# Reshaping a nanobody against a copper-binding protein

The target is a four-helix bundle copper-binding protein from Bacillales.

Target sequence: MIVRACNHCYDACLKEEHVNMMLESIRLDRECADICSFLAQAIGRGTPFISELAKVCDKICESCGNECKKHDHEQCQKCAEACL

Starting nanobody, numbered sequentially like the target: QVQLQESGGGLVQPGGSLRLSCAASGRTDGIYADSWFRQAPGKEREFVAVAIWSKGVEFYADSVQGRFTVSRDDAKNTVYLQMNSLKPEDTAVYYCAILRREGKYYYPLYWGQGTQVTVSS

Predicted starting complex, target first:
């Protein structure tokens, strides 16, 4: 799922020989996993801001998926599939 | 209108396991998240677990982390709470709750009626 795919993509891309070409994917992987996890926690606390947080989460996931699909590495393609 | 039915509660010894079920019927489209809460006598209701299915994320209260697991059977419209290594302090009425959405509108949590879990030696 999204968090697992983004965390794997993050770790794997940091180990690639050409990591400097993947920095945007790496950043978005981190942000996407973090916002999804925060949304779950916020729902558990009874936040009144579910709609706003869910919308931001969706936007970040879309950006992450679109960035990751630019790379032909397996972890990036799997991350893009999960996010999109 | 969605309807929620919890089941699987009962009496169990410390260290034992139970699996709670929350079967959804009626208006079950648009379920965005499923959650579990519990309330012990004389205490406020407390959060136990939540899953957001489209995002593949789960979050657990610290007191149950590593012992409880939420899962779902889409074919049965049923959510489960697997409770392992149960302790007397887990004794409570357990409620499932769902967060539905339609488009960009999110409904307030809709609550089930609860199932009693008692952990005692």
């Amino acid at each position: 799922m999204i968090v697992r795919a983004c965390n794997h993509c993050y770790d794997a891309c940091l180990k690639e020989e050409h990591v400097n070409m993947m920095l945007e994917s790496i950043r978005l992987d981190r942000e996407c996993a973090d916002i999804c996890s925060f949304l779950a926690q916020a729902i558990g606390r009874g936040t009144p801001f579910i709609s706003e947080l869910a919308k931001v989460c969706d936007k970040i996931c879309e950006s992450c998926g679109n960035e990751c699909k630019k790379h032909d590495h397996e972890q990036c393609q799997k991350c893009a599939e999960a996010c999109l | 209108q969605v309807q929620l039915q919890e089941s699987g509660g009962g009496l169990v010894q410390p260290g034992g396991s139970l699996r709670l079920s929350c079967a959804a019927s009626g208006r079950t489209d648009g379920i965005y998240a499923d959650s579990w809460f519990r309330q012990a006598p004389g205490k406020e209701r407390e959060f136990v677990a939540v899953a957001i299915w489209s995002k593949g994320v789960e979050f657990y209260a610290d007191s149950v982390q590593g012992r409880f697991t939420v899962s779902r059977d889409d074919a049965k419209n049923t959510v489960y709470l697997q409770m392992n290594s149960l302790k007397p302090e887990d004794t409570a009425v357990y409620y499932c709750a769902i967060l539905r959405r339609e488009g960009k509108y999110y409904y307030p949590l809709y609550w089930g009626q609860g199932t009693q879990v008692t952990v005692s030696s």

Every structure and binding outcome here is a computed prediction, with no laboratory measurement behind it.

## CDR2 and its neighbours

Step 1 makes the replacement W53F in the starting design, our first parent (the best design so far). Binder Trp53, in CDR2, only grazes target Met1. Should this variant be considered a downgrade?

Result: No, it is predicted to be essentially a lateral move, and the parent stays. Phe53 also grazes Met1, while binder Tyr32 gains contact with target Ile43. The larger ring seems to offer little in this setting.

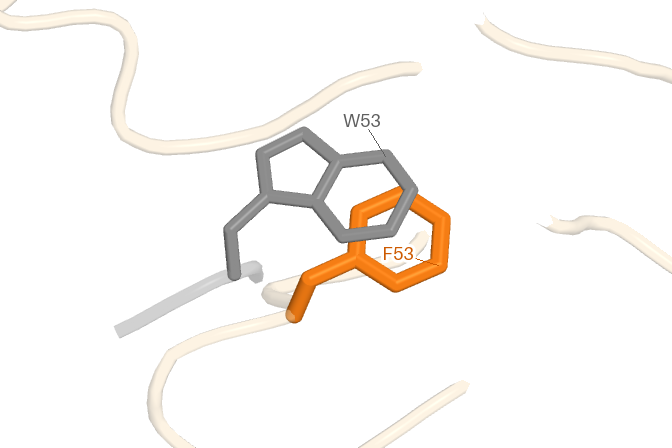
W53F is shown with the old side chain gray and the new one orange; target residues, blue in these close-ups, are too distant to appear here. Throughout, dashed lines are the polar contacts of just the one model drawn; the text counts only contacts that most of the models share.

Step 2 is A33L/I52L/G56S. Binder Ala33 in CDR1 brushes target Ile43. In CDR2, Ile52 rests on target Leu39, Ala40 and Ile43, and Gly56 just reaches target Met1. Would these replacements strengthen the grip?

Result: No, the predicted grip is far weaker. The variant cannot be placed reliably on the target, so there are no new contacts to read. Crowding from the enlarged side chains is possible, but no single replacement can be blamed.

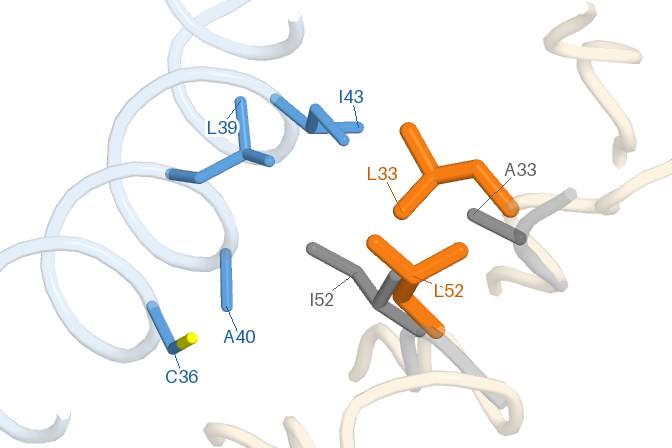
I52L and A33L are overlaid on the parent's pose beside target Cys36, Leu39, Ala40 and Ile43.

Step 3 is Y32M/K55L/V57G. Binder Tyr32 in CDR1 touches target Leu39, and Val57 in CDR2 touches target Cys36. Binder Lys55, also in CDR2, lies against target Cys36 and Cys57, with a salt bridge to Asp58 and a backbone hydrogen bond to Ile2. Does this set reduce the binder's hold?

Result: Yes, the modelled hold is greatly reduced, and no dependable complex emerges. Leucine cannot form a salt bridge and glycine has no side chain to bury, so either loss could contribute.

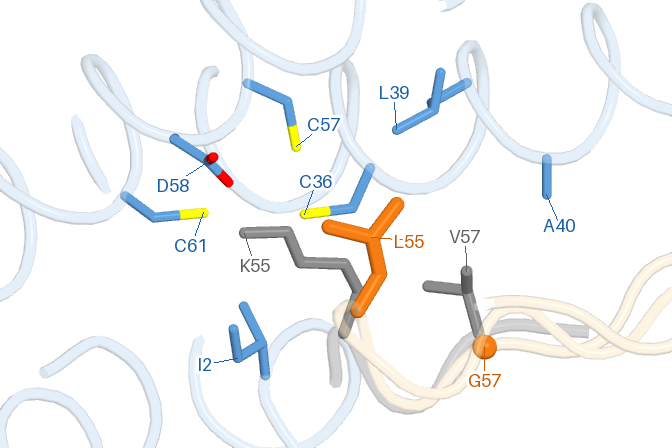
K55L and V57G are overlaid on the parent's pose near target Ile2, Cys36, Cys57 and Asp58.

Step 4, K55V/F59N/K104Y, replaces that same salt-bridging lysine. Binder Phe59 in CDR2 covers target Ala40 and Gln41, while Lys104 in CDR3 skims target Ser51 and Lys55. What is this likely to do to binding?

Result: It is predicted to diminish it. Val55 touches target Ile2 and Cys36 and bonds to the backbone of Val3, but the salt bridge is gone. Asn59 keeps the same partners with a smaller, polar side chain, and Tyr104 hardly reaches target Lys55. Lost charge pairing and reduced nonpolar surface are both plausible costs.

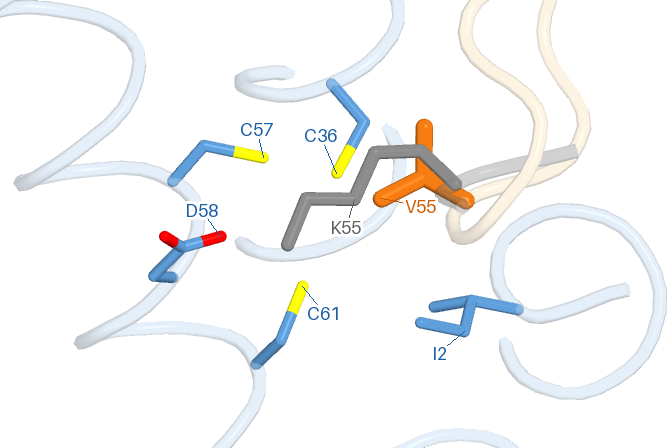
K55V is shown with target Ile2, Cys36, Cys57, Asp58 and Cys61.

## CDR3 beside target Ile50 and Ser51

Step 5 is K104E alone, reversing the charge of the binder lysine that skims target Ser51 and Lys55. Does it tend to improve or spoil binding?

Result: It seems to do neither in the prediction, so the parent stays. Glu104 makes the same glancing contacts, probably too loosely to profit from the positive charge of target Lys55.

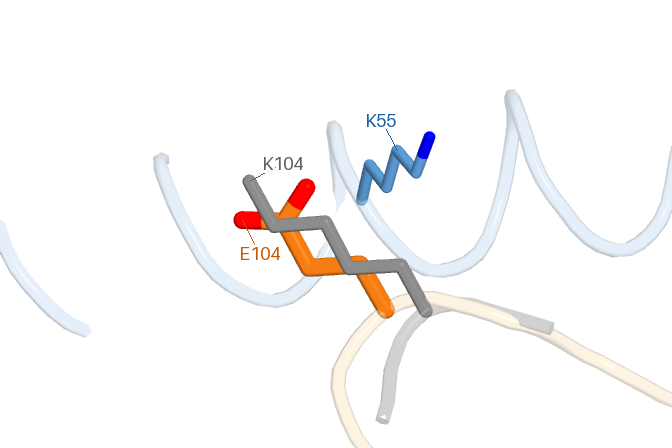
K104E is shown beside target Lys55.

Step 6 is L99W. Binder Leu99, in CDR3, leans on target Ile50. Is the tryptophan variant a downgrade from the parent?

Result: No, it is computed to be about level, and it is not kept. Trp99 still meets Ile50, and binder Phe59 gains contact with target Gly44. There appears to be room for a large ring here.

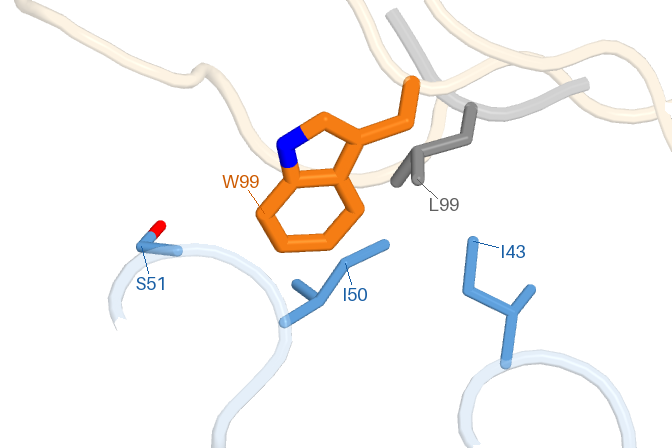
L99W is shown with target Ile43, Ile50 and Ser51.

## The nonpolar patch and target Asp58

Step 7 is I52L alone. Binder Ile52 sits on the nonpolar helix surface formed by target Leu39, Ala40 and Ile43. Would its isomer strengthen the grip?

Result: Yes, predicted binding strengthens, and I52L enters the parent. Leu52 keeps Leu39 and Ala40 but leaves Ile43, while binder Tyr32 now touches target Asp58 and hydrogen-bonds to it. Moving the side-chain branch may let the neighbouring loops settle differently. This also suggests that the loss in step 2 involves the other replacements.

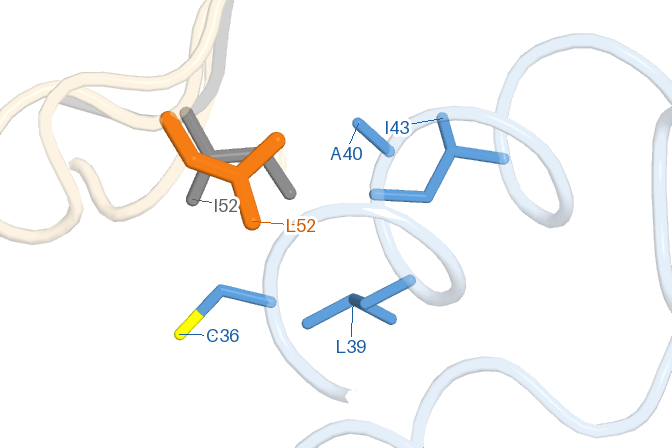
I52L is shown with target Cys36, Leu39, Ala40 and Ile43.

Step 8 is K55T/F59W/L109S. In the new parent, binder Lys55 bonds to the backbone of target Ile2 and Val3, touches Cys36, Cys57 and Cys61, and pairs with Asp58. Binder Phe59 covers target Ala40 and Gln41, and Leu109 in CDR3 grazes target Ile50. Does this combination reduce the hold?

Result: Yes, the predicted hold falls sharply, leaving no trustworthy pose. Threonine lacks lysine's reach and charge, a plausible cause, although the other replacements may share responsibility.

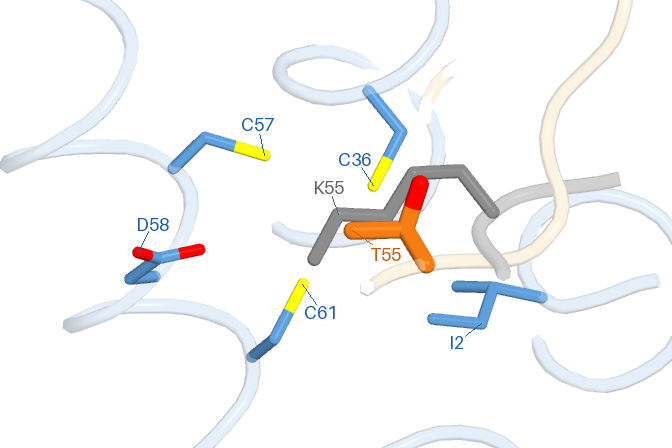
K55T is shown with target Ile2, Cys36, Cys57, Asp58 and Cys61.

Step 9 is Y32H/Y106K/L109M. Binder Tyr32 touches target Leu39, Ala54 and Asp58, while Tyr106 in CDR3 lies along target Ser51, Ala54 and Lys55. Both tyrosines hydrogen-bond to Asp58, and binder Leu109 grazes target Ile50. What is likely to happen to binding?

Result: It is expected to diminish. His32 and Lys106 make no lasting contact, and binder Lys55 loses target Cys57 and its salt bridge. Met109 reaches target Ile43, and binder Ile31 picks up target Leu39, Cys57 and Asp58. These gains apparently cannot offset the disrupted network around Asp58.

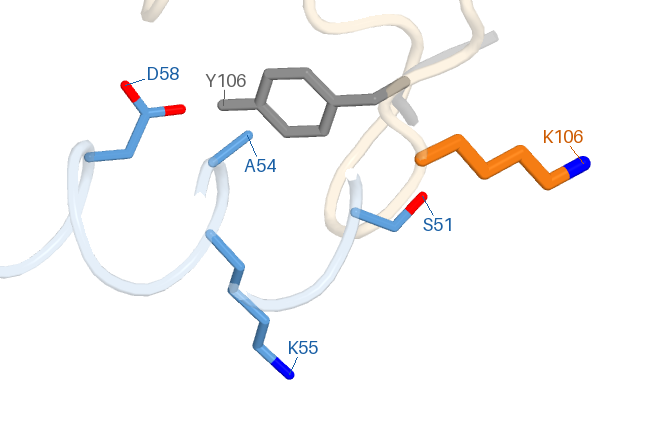
Y106K is shown with target Ser51, Ala54, Lys55 and Asp58.

Step 10 is Y32L/K55R/K104E. Binder Tyr32 and Lys55 both engage target Asp58, while binder Lys104 only brushes target Lys55. Do these replacements tend to improve or spoil binding?

Result: They are predicted to spoil it. Arg55 preserves the salt bridge and backbone bonds, and Glu104 stays peripheral. Leu32 scarcely reaches target Ala54 and Asp58, and binder Phe59 loses target Ala40. Keeping the charge pair is evidently not sufficient, though the cause is not isolated.

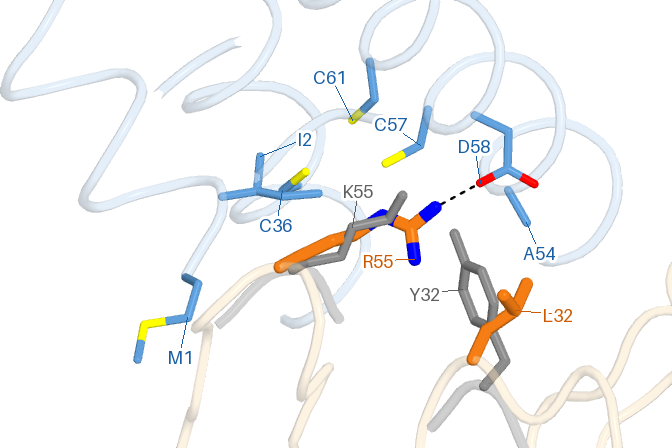
K55R and Y32L are shown near target Ile2, Cys36, Ala54, Cys57 and Asp58.

Step 11 is Y32D/V50P/L52A. Binder Tyr32 bonds to target Asp58. In CDR2, Val50 covers target Ala40 and Ile43, and Leu52 covers target Leu39 and Ala40. Should this count as a downgrade?

Result: Yes, it is a large predicted downgrade, with no reliable placement. Asp32 could repel Asp58, proline could distort the backbone, and alanine would cover less of the nonpolar patch.

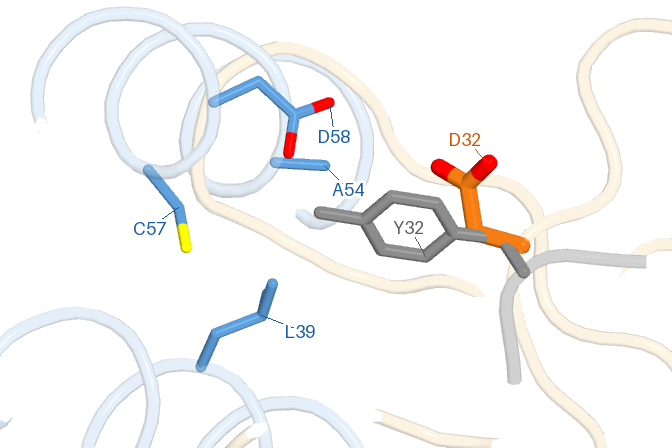
Y32D is overlaid on the parent's pose with target Leu39, Ala54, Cys57 and Asp58.

## Along the CDR2 loop

Step 12 applies W53F to the parent carrying Leu52. Binder Trp53 still only grazes target Met1. Would phenylalanine strengthen the grip here?

Result: No, it weakens the modelled grip. Phe53 has no persistent contact, and binder Lys55 loses its backbone bond to target Val3 while gaining contact with Ile2. The contrast with step 1 suggests an indirect effect on the loop that depends on the surrounding sequence.

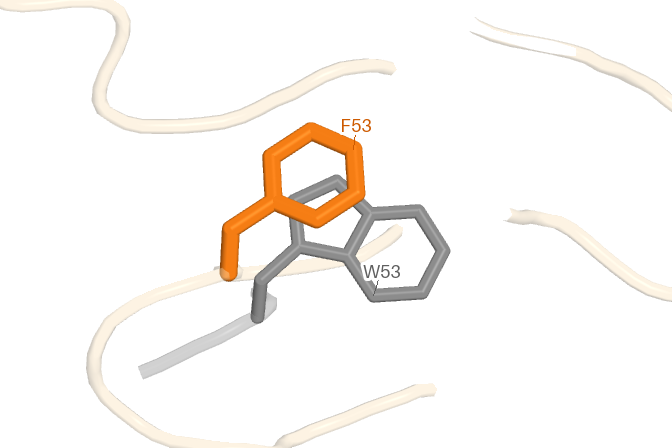
W53F is shown with no target residue near enough to draw.

Step 13 is L52F/S54T/Y106R. Binder Leu52 rests on target Leu39 and Ala40, and nearby Ser54 skims target Met1 and Ile2. Binder Tyr106 lies along a target helix and bonds to Asp58. Does this set loosen the hold?

Result: Yes, the predicted hold is far looser, and the pose is uncertain. A rigid ring may fit poorly at position 52, or arginine may fail to reproduce the tyrosine's contacts.

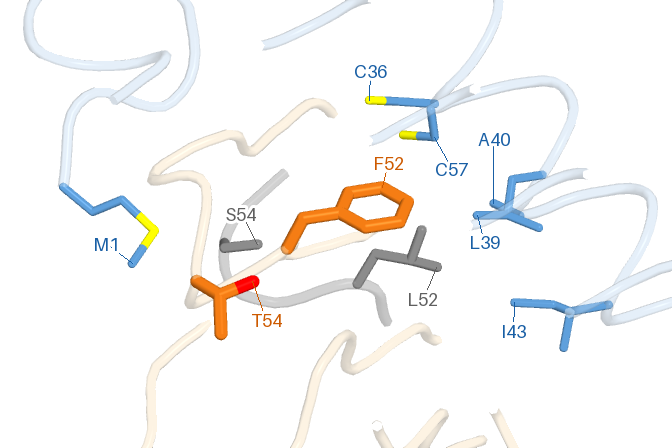
L52F and S54T are shown near target Met1, Leu39, Ala40 and Ile43.

Step 14, Y32S/L52Y/Y106N, replaces binder Leu52 on the nonpolar patch and the binder tyrosines at 32 and 106 that bond to target Asp58. What is the likely effect on binding?

Result: Computed binding drops steeply, and no convincing complex forms. Serine and asparagine may be too short to stand in for the tyrosines, while Tyr52 would bring bulk and a hydroxyl to a greasy surface.

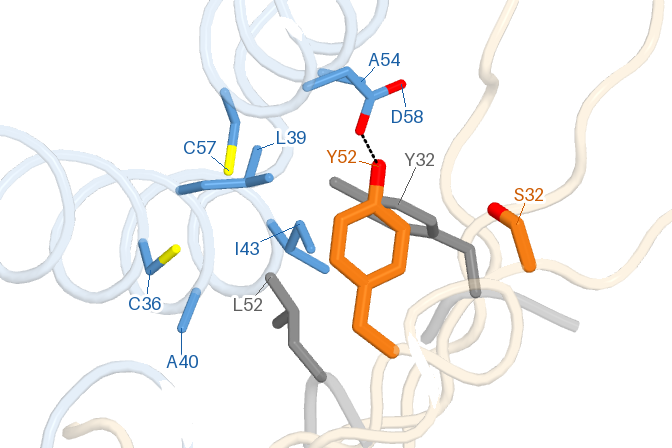
L52Y and Y32S are shown near target Leu39, Ala40, Ile43, Ala54 and Asp58.

Step 15 is A33W/L52M/K55A. Binder Ala33 brushes target Ile43, and binder Leu52 covers target Leu39 and Ala40. Binder Lys55 runs past the target's cysteines to Asp58. Does the trio improve or spoil binding?

Result: It spoils predicted binding badly. Trp33 takes over the nonpolar patch, and Met52 has no stable contact. Ala55 retains only target Cys36 and the Val3 backbone bond. Binder Tyr106 loses its packing, although binder Tyr107 reaches target Ser51 and Ala54 and binder Ser54 bonds to the backbone of target Ile2. The rearrangement and the missing salt bridge may both contribute.

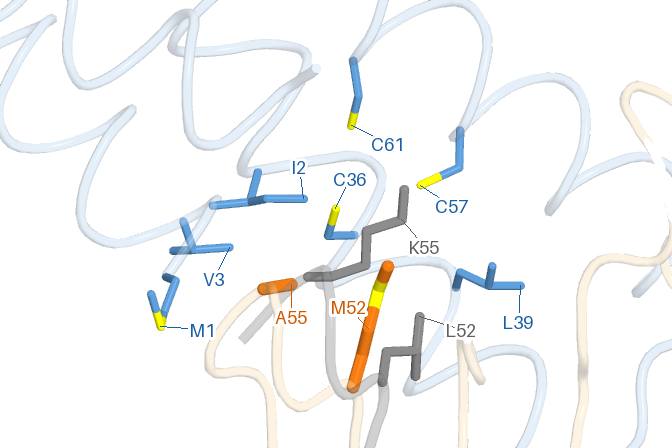
K55A and L52M are shown near target Ile2, Val3, Cys36, Leu39 and Cys57.

## Across the three binding loops

Step 16 is Y32L/L99W/K104E. Binder Tyr32 touches target Leu39 and Ala54 and bonds to Asp58. Binder Leu99 leans on target Ile50, and binder Lys104 brushes target Lys55. Is this variant a downgrade?

Result: No, it is a predicted upgrade, and all three replacements enter the parent. Leu32 meets target Ile50, Trp99 spans target Ile43 and Ile50, and Glu104 makes no sustained contact. Binder Leu52 regains Ile43, binder Ser54 bonds to the backbone of target Ile2, and binder Lys55 trades target Cys61 for Leu39. Binder Arg101 loses its salt bridge to Asp58, and binder Tyr106 leaves target Ser51.

Leu32 and Trp99 may cooperate in a nonpolar cluster around Ile50. Credit belongs to the combination, however: L99W and K104E are each neutral in the starting design, and Y32L/K104E loses ground alongside K55R.

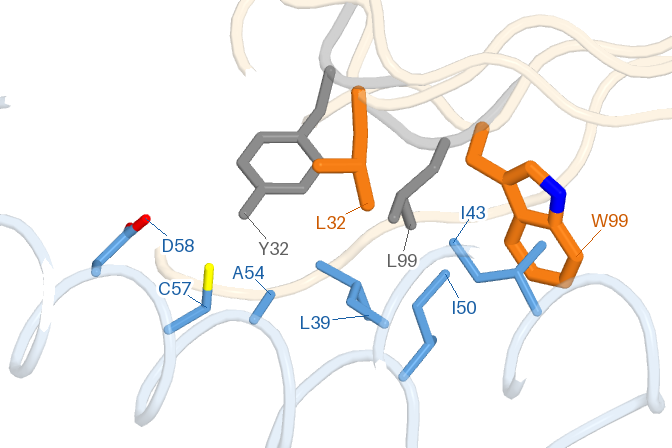
Y32L and L99W are shown near target Leu39, Ile43, Ile50 and Asp58.

Step 17 applies W53F to this parent, where binder Trp53 again grazes target Met1. Would it strengthen the grip?

Result: No, predicted binding stays roughly where it was, and Trp53 remains. Phe53 makes the same faint contact, consistent with a small direct role for this side chain.

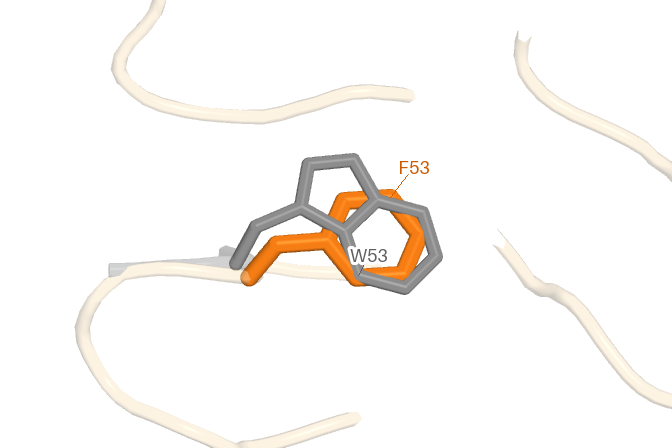
W53F is shown without target residues, as none lies close enough.

Step 18 is W53F/P108R/L109M. Binder Trp53 grazes target Met1, while Pro108 and Leu109 in CDR3 have no regular target partner. Does this set reduce the hold?

Result: No, the modelled hold is about the same, and the parent stays. Phe53 still grazes Met1, and Arg108 and Met109 remain unengaged. Binder Ala33 and Tyr107 gain contacts, while binder Ser54, Trp99 and Tyr105 give some up, so the shifts may cancel.

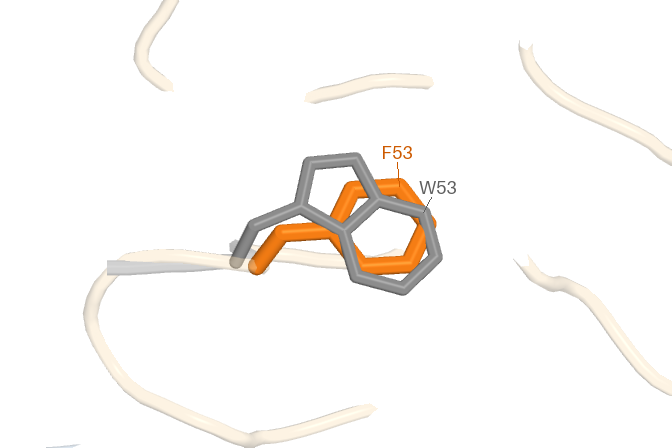
W53F is shown with the target out of drawing range.

Step 19 is K55L/V57Y/Y105H. Binder Lys55 touches target Cys36, Leu39 and Cys57, bonds to the Val3 backbone and pairs with Asp58. Binder Val57 nestles among target Val3, Cys36, Ser37 and Ala40. In CDR3, Tyr105 lies over target Ala54, Lys55 and Asp58, hydrogen-bonding to Asp58 and, through backbone, to Ser51. Do these replacements improve or spoil binding?

Result: They are predicted to spoil it severely, and no credible pose remains. A lost salt bridge, crowding at position 57 and a shorter ring at 105 are all possible causes.

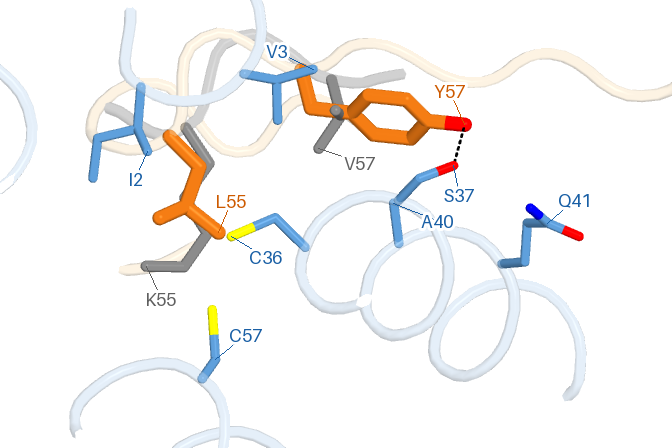
K55L and V57Y are shown near target Val3, Cys36, Ser37, Ala40 and Cys57.

## The whole interface

The best design comes from step 16 and carries Y32L/I52L/L99W/K104E. It is predicted to bind far better than the starting nanobody, with moderate confidence in its modelled interface.

Final sequence: QVQLQESGGGLVQPGGSLRLSCAASGRTDGILADSWFRQAPGKEREFVAVALWSKGVEFYADSVQGRFTVSRDDAKNTVYLQMNSLKPEDTAVYYCAIWRREGEYYYPLYWGQGTQVTVSS

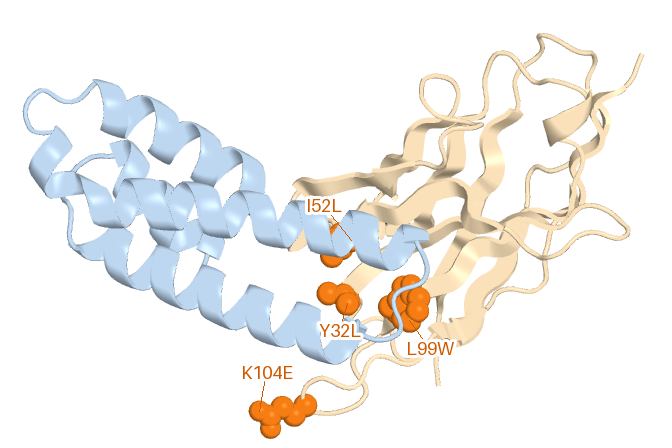
The final complex has the target in pale blue and the binder in pale orange, with side chains that differ from the start as orange spheres.

The predictions favor nonpolar cover for the target surface from Cys36 to Ile50. Binder Leu52, the only replacement to help on its own, sits on target Leu39, Ala40 and Ile43. Binder Phe47, Val50, Val57 and Phe59 extend that cover, while Leu32 and Trp99, favored as part of a combination, meet target Ile50.

They also favor polar anchors. Binder Ser54 and Lys55 pair with the backbone of target Ile2 and Val3, and the long, positive side chain of binder Lys55 joins binder Tyr105 in engaging target Asp58. Binder positions 104, 108 and 109 look more tolerant, whereas W53F never brings a predicted gain.

The predictions argue against replacing binder Lys55, Val57, Phe59, Tyr105 or Tyr106, enlarging Ala33, or putting alanine, methionine or an aromatic ring at position 52. Every variant with such a change fares worse, but each carries other replacements too, so these cautions remain inferences.